Mutations in a minibinder against a YCII-related domain-containing protein

The target is a YCII-related domain-containing protein from Actinomycetes.

Target sequence: MDDGAAHEPEEWVVLLHTPGPGVDGPIFGDPRFAHHRAFLQSMAERGWLVAAGPFGDAGAEGMTVLRVRGPGAAAEAKRLAEADQSVTQGLLTVRVRPWRVVSQAEPATS

Starting binder sequence: SRRRAARYRGMTREELLAELDRLERIFRRAPRDPRVKREVVDYLNAMAAVLAEEGLAVPEEYDAARLHPIMVLIYIAYLREAVKGMR

Here is the predicted structure of the unmutated complex.
Amino acid sequence: MDDGAAHEPEEWVVLLHTPGPGVDGPIFGDPRFAHHRAFLQSMAERGWLVAAGPFGDAGAEGMTVLRVRGPGAAAEAKRLAEADQSVTQGLLTVRVRPWRVVSQAEPATS
Amino acid sequence: SRRRAARYRGMTREELLAELDRLERIFRRAPRDPRVKREVVDYLNAMAAVLAEEGLAVPEEYDAARLHPIMVLIYIAYLREAVKGMR
């Protein structure tokens, strides 16, 4: 038993986005995409947004990496990702996956 | 701004992609400098406005002061995808 009483460790959550069913137009030009951008902004404001962007080989698809800490934070990130109005209005589908980061490089200093 | 927008009118797809690369390099050299963020976002807003005039659906202007710095790179990436779709 860890007698130091640790706070909840960092948890990583990956969001995988693909166009929703029946979506055949440009994703980034769809008016509903503003909701996805607002979602990403809110993740950044929470300090959770590590990386995000479209895939280079399939630009209508994308991945977002969140790093969260604290009780219930991973569940909250999932809830917010699924509540993104770009998802609830059918522009995007999201798959939310916990990610166990076994190895990562040291962050660059500036 | 009207001067920044004038820069982008008439640029080809390839020229716009190169401009996005240039703005990304500028931002990445000083991503924590709010003056750099404001300048880069002002150019991105101007490019988005020109693309909208040409019929592309792009985001409305961002308030540079409110935009989180990490979102600058995301904005560049989304504009790059929009520009790639020009024809």

All structures and binding outcomes here are predictions from modelled interfaces, not measurements.

Design 1. Isoleucine 70 to threonine, methionine 71 to alanine and alanine 82 to glycine are combined in helix 4 of the starting binder, the first parent. Ile70 packs on target Leu49, Met71 lies against target Leu40 and Gln41, and Ala82 grazes target Phe28. Given these mutations, the binder is predicted to bind worse, and the parent is kept. No reliable pose emerges. Lost hydrophobic bulk is a plausible cause, though the mutations cannot be judged separately.

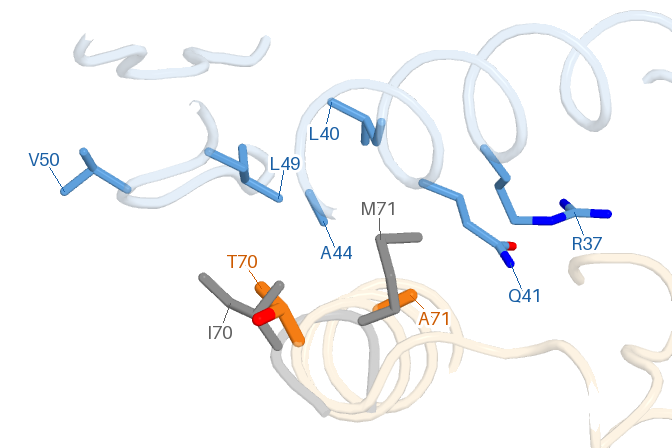
Positions 70 and 71 mutated to threonine and alanine near target Leu40, Gln41 and Leu49, with old side chains gray, new ones orange and target residues blue. Throughout, dashed lines are the polar contacts of just the one model drawn; the description keeps to bonds found in a majority of the models.

Design 2. Glutamate 81 to arginine changes a helix 4 residue that rests on target Phe28 and Pro54. Introduced into the binder, it leaves predicted affinity about the same, and the parent is kept. Arg81 retains Phe28 and trades Pro54 for a hydrogen bond to the backbone of target Gly59. The sign of the charge appears to matter little here.

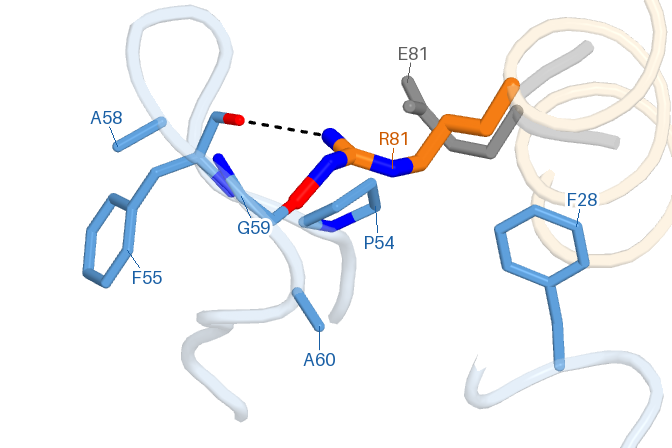
Glutamate 81 to arginine, with target Phe28, Pro54 and Gly59.

Design 3. Alanine 77 to proline alters a helix 4 residue that only brushes target Pro54. The variant is predicted to be on a par with the parent and is not adopted. Pro77 packs on Pro54, but proline's cost to a helix may offset the added contact.

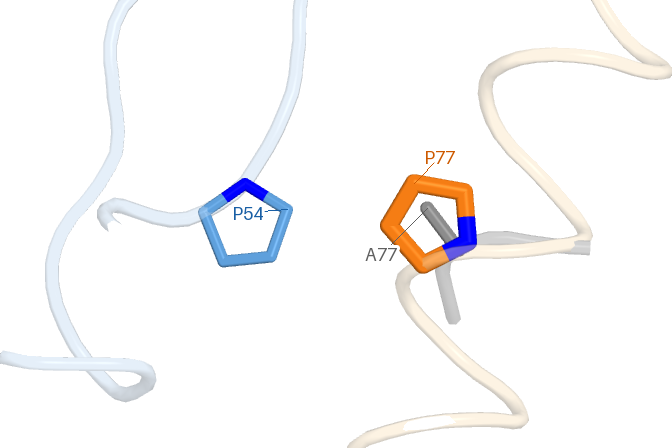
Alanine 77 to proline, with target Pro54.

Design 4. Glutamate 54 to arginine, histidine 68 to serine and isoleucine 74 to leucine are made together. Glu54, in helix 3, has no persistent target contact, the loop residue His68 touches target Ala44, and Ile74, in helix 4, meets target Leu40 and Ala52. With this set, the binder is expected to bind worse, and the parent stands. The complex cannot be modelled with confidence. Shortening residue 68 or shifting the branch point of residue 74 could loosen the fit, but neither is tested alone.

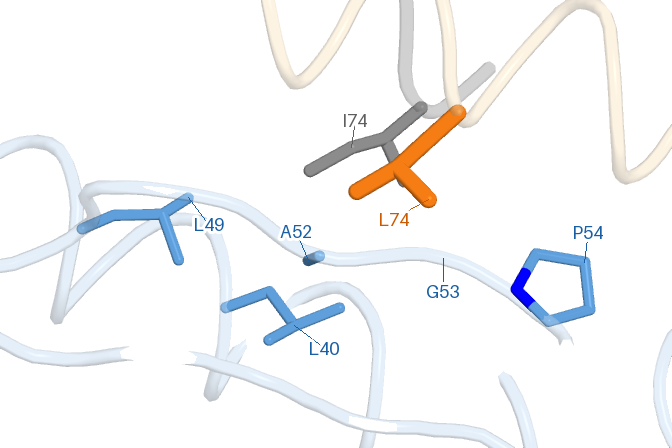
Isoleucine 74 to leucine, with target Leu40, Leu49 and Ala52.

Design 5. Valine 58 to aspartate replaces a loop residue that has no stable contact with the target. The mutation gives a greatly improved predicted affinity, and this design becomes the parent. Asp58 forms a salt bridge with target Arg37, and its backbone hydrogen-bonds to that of target Phe28. Binder Met71 also gains packing on Arg37, and binder Tyr78 on target Pro54. Pairing a carboxylate with the arginine probably anchors the loop and helps seat helix 4.

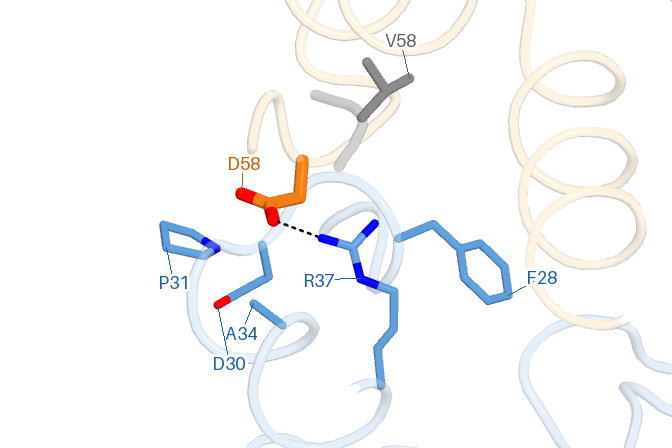
Valine 58 to aspartate, with target Phe28, Ala34 and Arg37.

Design 6. Alanine 57 to isoleucine enlarges a loop residue in marginal contact with target Phe28 and Gly29. The variant shows a predicted loss of affinity and is dropped. Ile57 packs on Phe28 and binder Glu60 gains a salt bridge to target Arg37, while binder Glu81 loses contact with target Gly59. These changes do not clearly explain the loss, though a branched side chain may strain the loop beside Asp58.

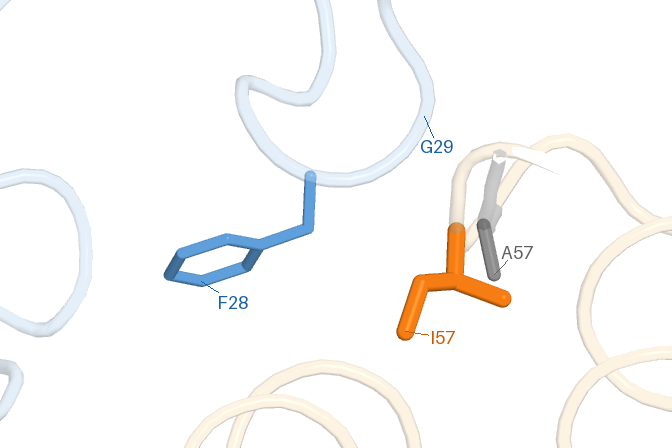
Alanine 57 to isoleucine, with target Phe28 and Gly29.

Design 7. Glutamate 81 to isoleucine is made where the parent touches target Phe28, Pro54 and Gly59. If the binder is given this mutation, it is predicted to bind far worse, so Glu81 stays. Ile81 keeps Phe28 and Pro54 but no longer reaches Gly59. Since arginine was tolerated, the site may need a long, flexible side chain with a polar tip.

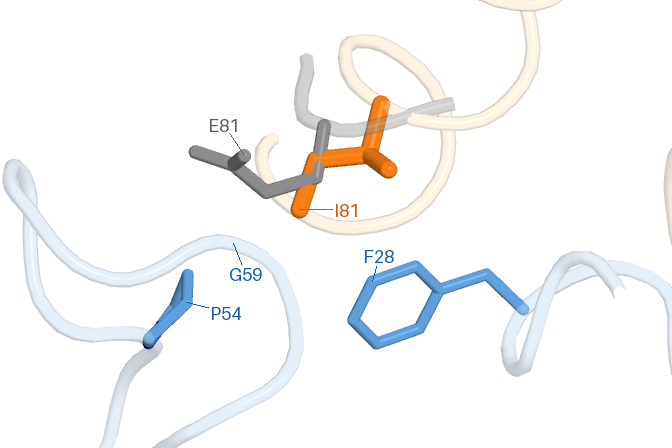
Glutamate 81 to isoleucine, with target Phe28, Pro54 and Gly59.

Design 8. Histidine 68 to glutamine changes a loop residue that packs on target Ala44 and hydrogen-bonds through its backbone to target Gln41. The mutation improves computed affinity and is carried forward. Gln68 keeps both interactions and extends to target Glu45. Binder Arg66 now forms a salt bridge with Glu45, and Asp58 meets target Ala34, although Met71 leaves target Arg37. The flexible amide may suit this polar helix surface better than a ring, letting Arg66 reach its partner.

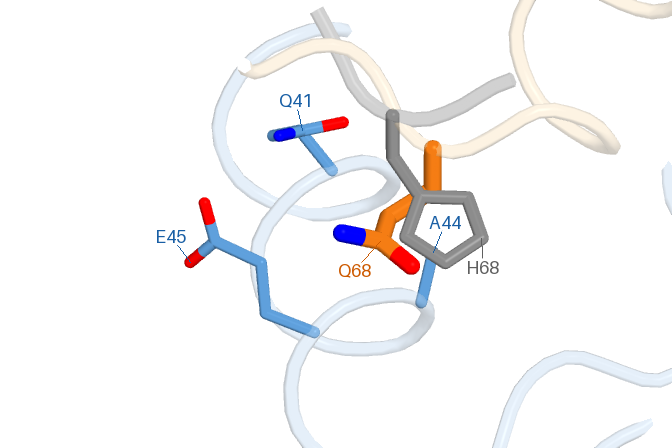
Histidine 68 to glutamine, with target Gln41, Ala44 and Glu45.

Design 9. Arginine 66 to lysine alters the loop residue that pairs with target Glu45 and makes a backbone hydrogen bond to target Gln41. The predicted result is a large loss of affinity, and the parent is retained. Lys66 keeps the backbone bond but not the salt bridge. Positive charge alone seems insufficient, perhaps because arginine's longer reach and broad guanidinium group are needed to engage Glu45.

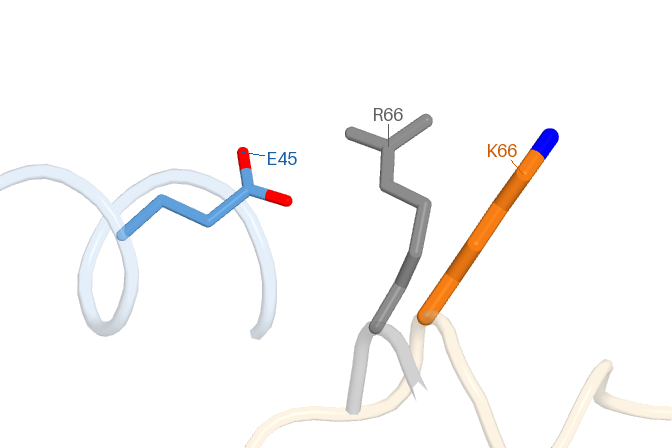
Arginine 66 to lysine, with target Glu45.

Design 10. Aspartate 58 to valine, arginine 66 to serine and isoleucine 70 to tyrosine are combined. In the parent, Asp58 engages target Phe28, Ala34 and Arg37, Arg66 engages target Gln41 and Glu45, and Ile70 packs on target Leu49 and Val50. So mutated, the binder is expected to bind much worse, and the set is discarded. It has no dependable pose. Removing the salt bridges to Arg37 and Glu45 is the probable cause, given designs 5 and 9, while the effect of Tyr70 is unresolved.

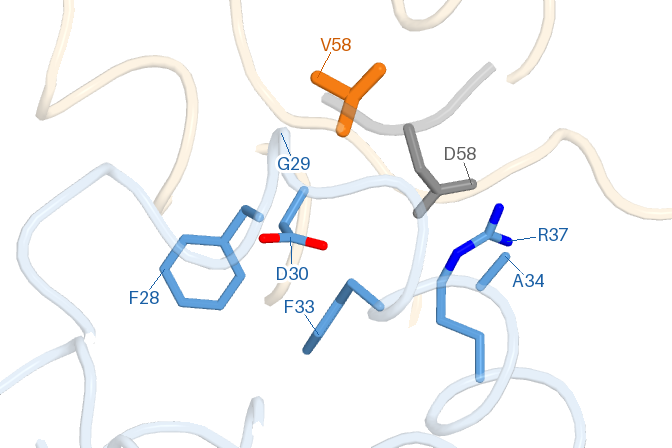
Aspartate 58 to valine, laid onto the parent's pose, with target Phe28, Ala34 and Arg37.

Design 11. Glutamate 60 to glutamine, isoleucine 70 to phenylalanine and tyrosine 78 to leucine are introduced together. The loop residue Glu60 touches target Ala34 and bonds through its backbone to target Arg37. Ile70 contacts target Leu49 and Val50, and Tyr78, in helix 4, lies among target Phe28, Phe33, Leu40 and Pro54. Together the mutations severely compromise predicted affinity, and none is kept. The binder's placement becomes uncertain. Leucine may underfill the tyrosine's hydrophobic pocket, but the other mutations could also contribute.

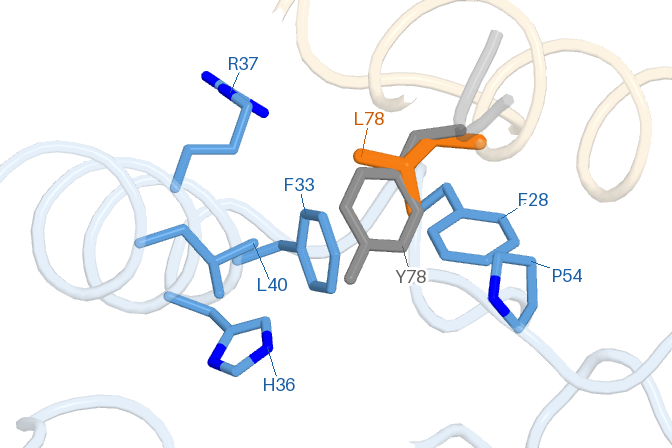
Tyrosine 78 to leucine, with target Phe28, Phe33, Leu40 and Pro54.

Design 12. Leucine 56 to tyrosine, glutamate 60 to leucine and glutamate 81 to proline are applied at once. The loop backbone at Leu56 hydrogen-bonds to that of target Gly29, Glu60 contacts target Ala34 and Arg37, and Glu81 rests on target Phe28 and Pro54. The variant has a steep predicted drop in affinity, leaving the parent unchanged. No credible complex is obtained. Proline lacks glutamate's reach and can distort a helix, although its share of the loss is unknown.

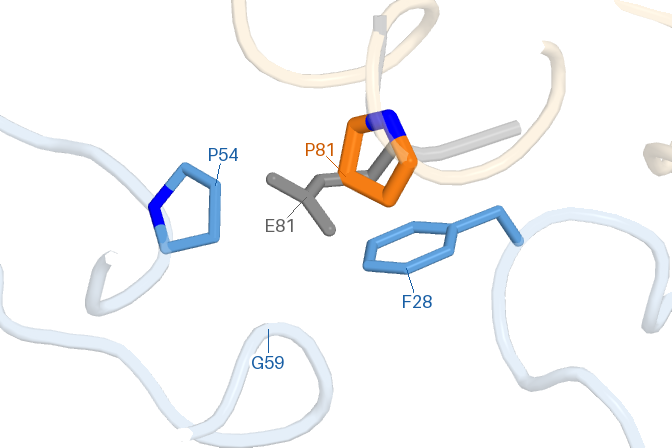
Glutamate 81 to proline, laid onto the parent's pose, with target Phe28, Pro54 and Gly59.

Design 13. Glutamate 81 to aspartate shortens the side chain lying on target Phe28 and Pro54 by one methylene. Given this mutation, the binder is expected to bind far worse, and glutamate is retained. The model settles on no trustworthy pose. With charge unchanged, the loss points to side-chain length, in keeping with arginine and isoleucine at this position. Aspartate's weaker preference for helices may add to it.

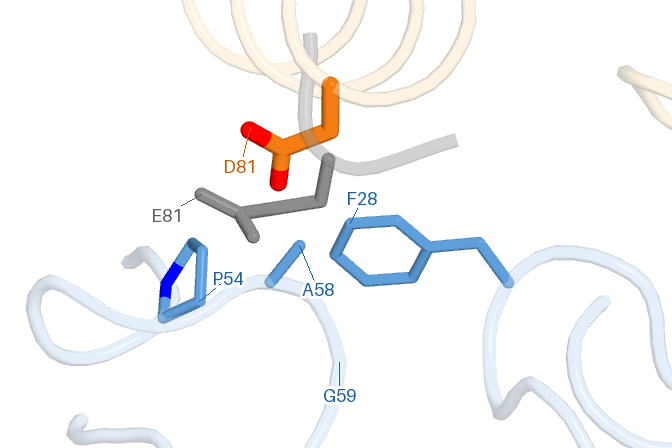
Glutamate 81 to aspartate, with target Phe28, Pro54 and Gly59.

Design 14. Threonine 12 to serine and proline 59 to glycine, both in loops, are combined with alanine 49 to arginine in helix 3. None of these residues holds a lasting target contact in the parent. The set gives an improved predicted affinity and becomes the new parent. The new residues also lack steady contacts, but Asp58 gains packing on target Pro31 and a hydrogen bond to the backbone of target Ala34, and Tyr78 packs on target Arg37. Gly59 in the binder may let neighboring Asp58 settle more closely, though no design isolates it.

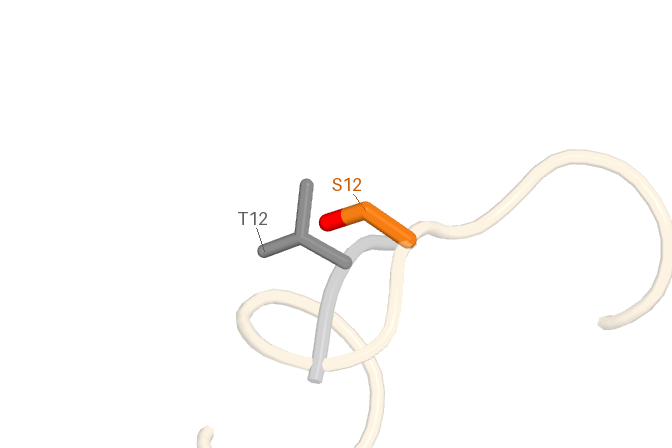
Threonine 12 to serine, with no target residue near enough to be drawn.

Design 15. Aspartate 58 to threonine changes the residue that pairs with target Arg37, packs on target Pro31, Phe33 and Ala34, and bonds to the backbones of target Phe28 and Ala34. The variant shows a large predicted loss of affinity and is set aside. Thr58 keeps the Phe28 bond and touches target Gly29, but offers Arg37 only a hydrogen bond and gives up the rest. Binder Tyr78 loses its packing on Arg37, and binder Tyr62 its bond to that residue's backbone. Like valine, threonine is neutral and branched, suggesting that the site favors a compact carboxylate.

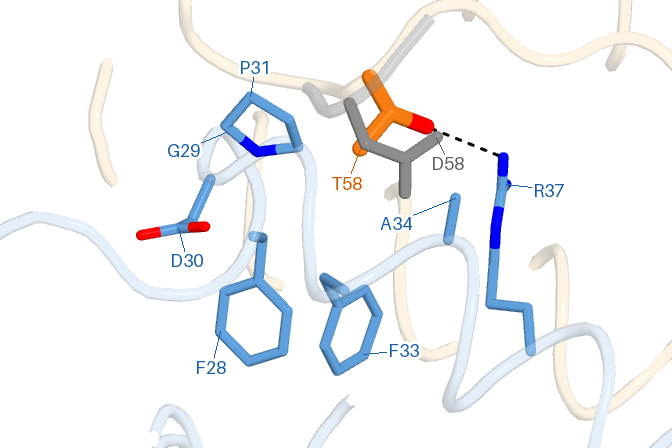
Aspartate 58 to threonine, with target Phe28, Pro31, Ala34 and Arg37.

Design 16. Methionine 71 to tryptophan enlarges a helix 4 residue packed against target Leu40, Gln41 and Ala44. With it, the binder is predicted to bind much worse, so Met71 remains. Trp71 keeps Leu40 but exchanges Gln41 and Ala44 for target Arg37. Binder Ile74 and Glu81 gain contact with target Leu49 and Gly59, respectively, while Asp58 loses target Pro31, Glu60 loses target Ala34, and Tyr62 loses its bond to the Arg37 backbone. The rigid indole probably pushes the binder's loop out of position.

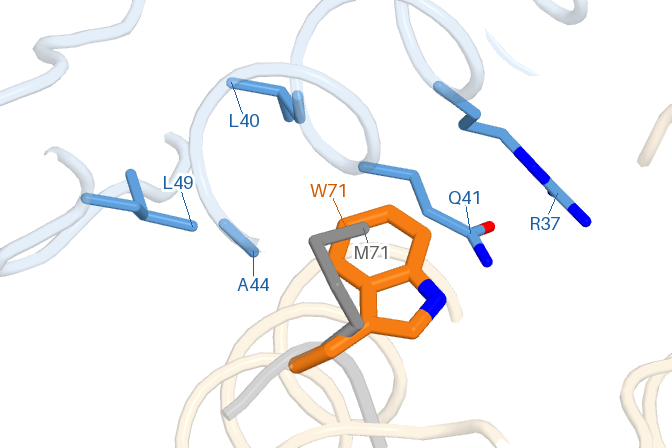
Methionine 71 to tryptophan, with target Arg37, Leu40, Gln41 and Ala44.

Design 17. Leucine 67 to valine trims a loop residue that just skims target Gln41. Computed affinity is essentially conserved, and the parent is kept. Val67 is equally peripheral, which probably explains the tolerance. Binder Tyr62 again loses its bond to the backbone of target Arg37, so that bond alone is unlikely to account for the losses in designs 15 and 16.

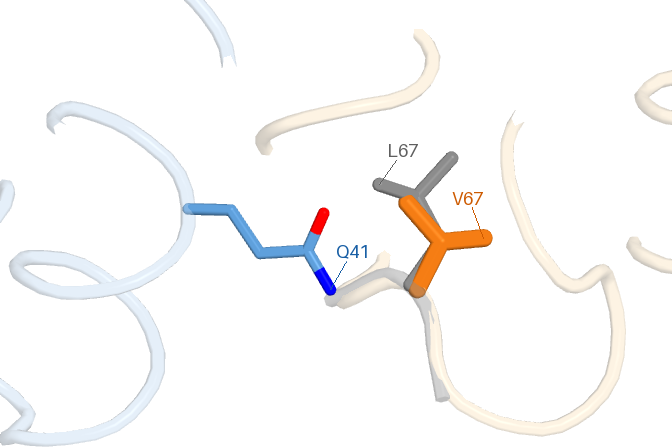
Leucine 67 to valine, with target Gln41.

The best binder is design 14, which is predicted to bind far better than the start and has a confidently modelled interface. It carries Ser12, Arg49, Asp58, Gly59 and Gln68.

Final binder sequence: SRRRAARYRGMSREELLAELDRLERIFRRAPRDPRVKREVVDYLNAMARVLAEEGLADGEEYDAARLQPIMVLIYIAYLREAVKGMR

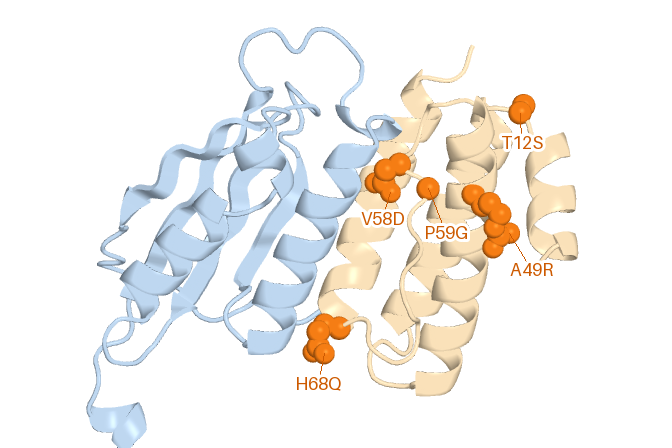
The final complex, with the target pale blue, the binder pale orange and side chains that differ from the start as orange spheres.

The predictions favor a binder loop that meets target Arg37 with an acid and target Glu45 with a base. Aspartate suits binder position 58, arginine position 66 and glutamine position 68. Binder Tyr62 adds packing and hydrogen bonds at Arg37, and the loop's backbone bonds to target Phe28, Gly29, Arg37 and Gln41.

Helix 4 supplies the hydrophobic contacts, with Ile70 on target Leu49, Met71 on Leu40, Gln41 and Ala44, Ile74 on Ala52, and Tyr78 on Phe28, Phe33, Arg37 and Leu40. The case for keeping Ile70, Ile74 and Tyr78 rests on these contacts and on combined mutations only. Binder position 81 appears to need a long side chain with a polar end, either glutamate or, as tested in the starting binder, arginine.

The predictions disfavor valine or threonine at binder position 58, lysine at 66, isoleucine or aspartate at 81, and the added bulk of isoleucine at 57 or tryptophan at 71.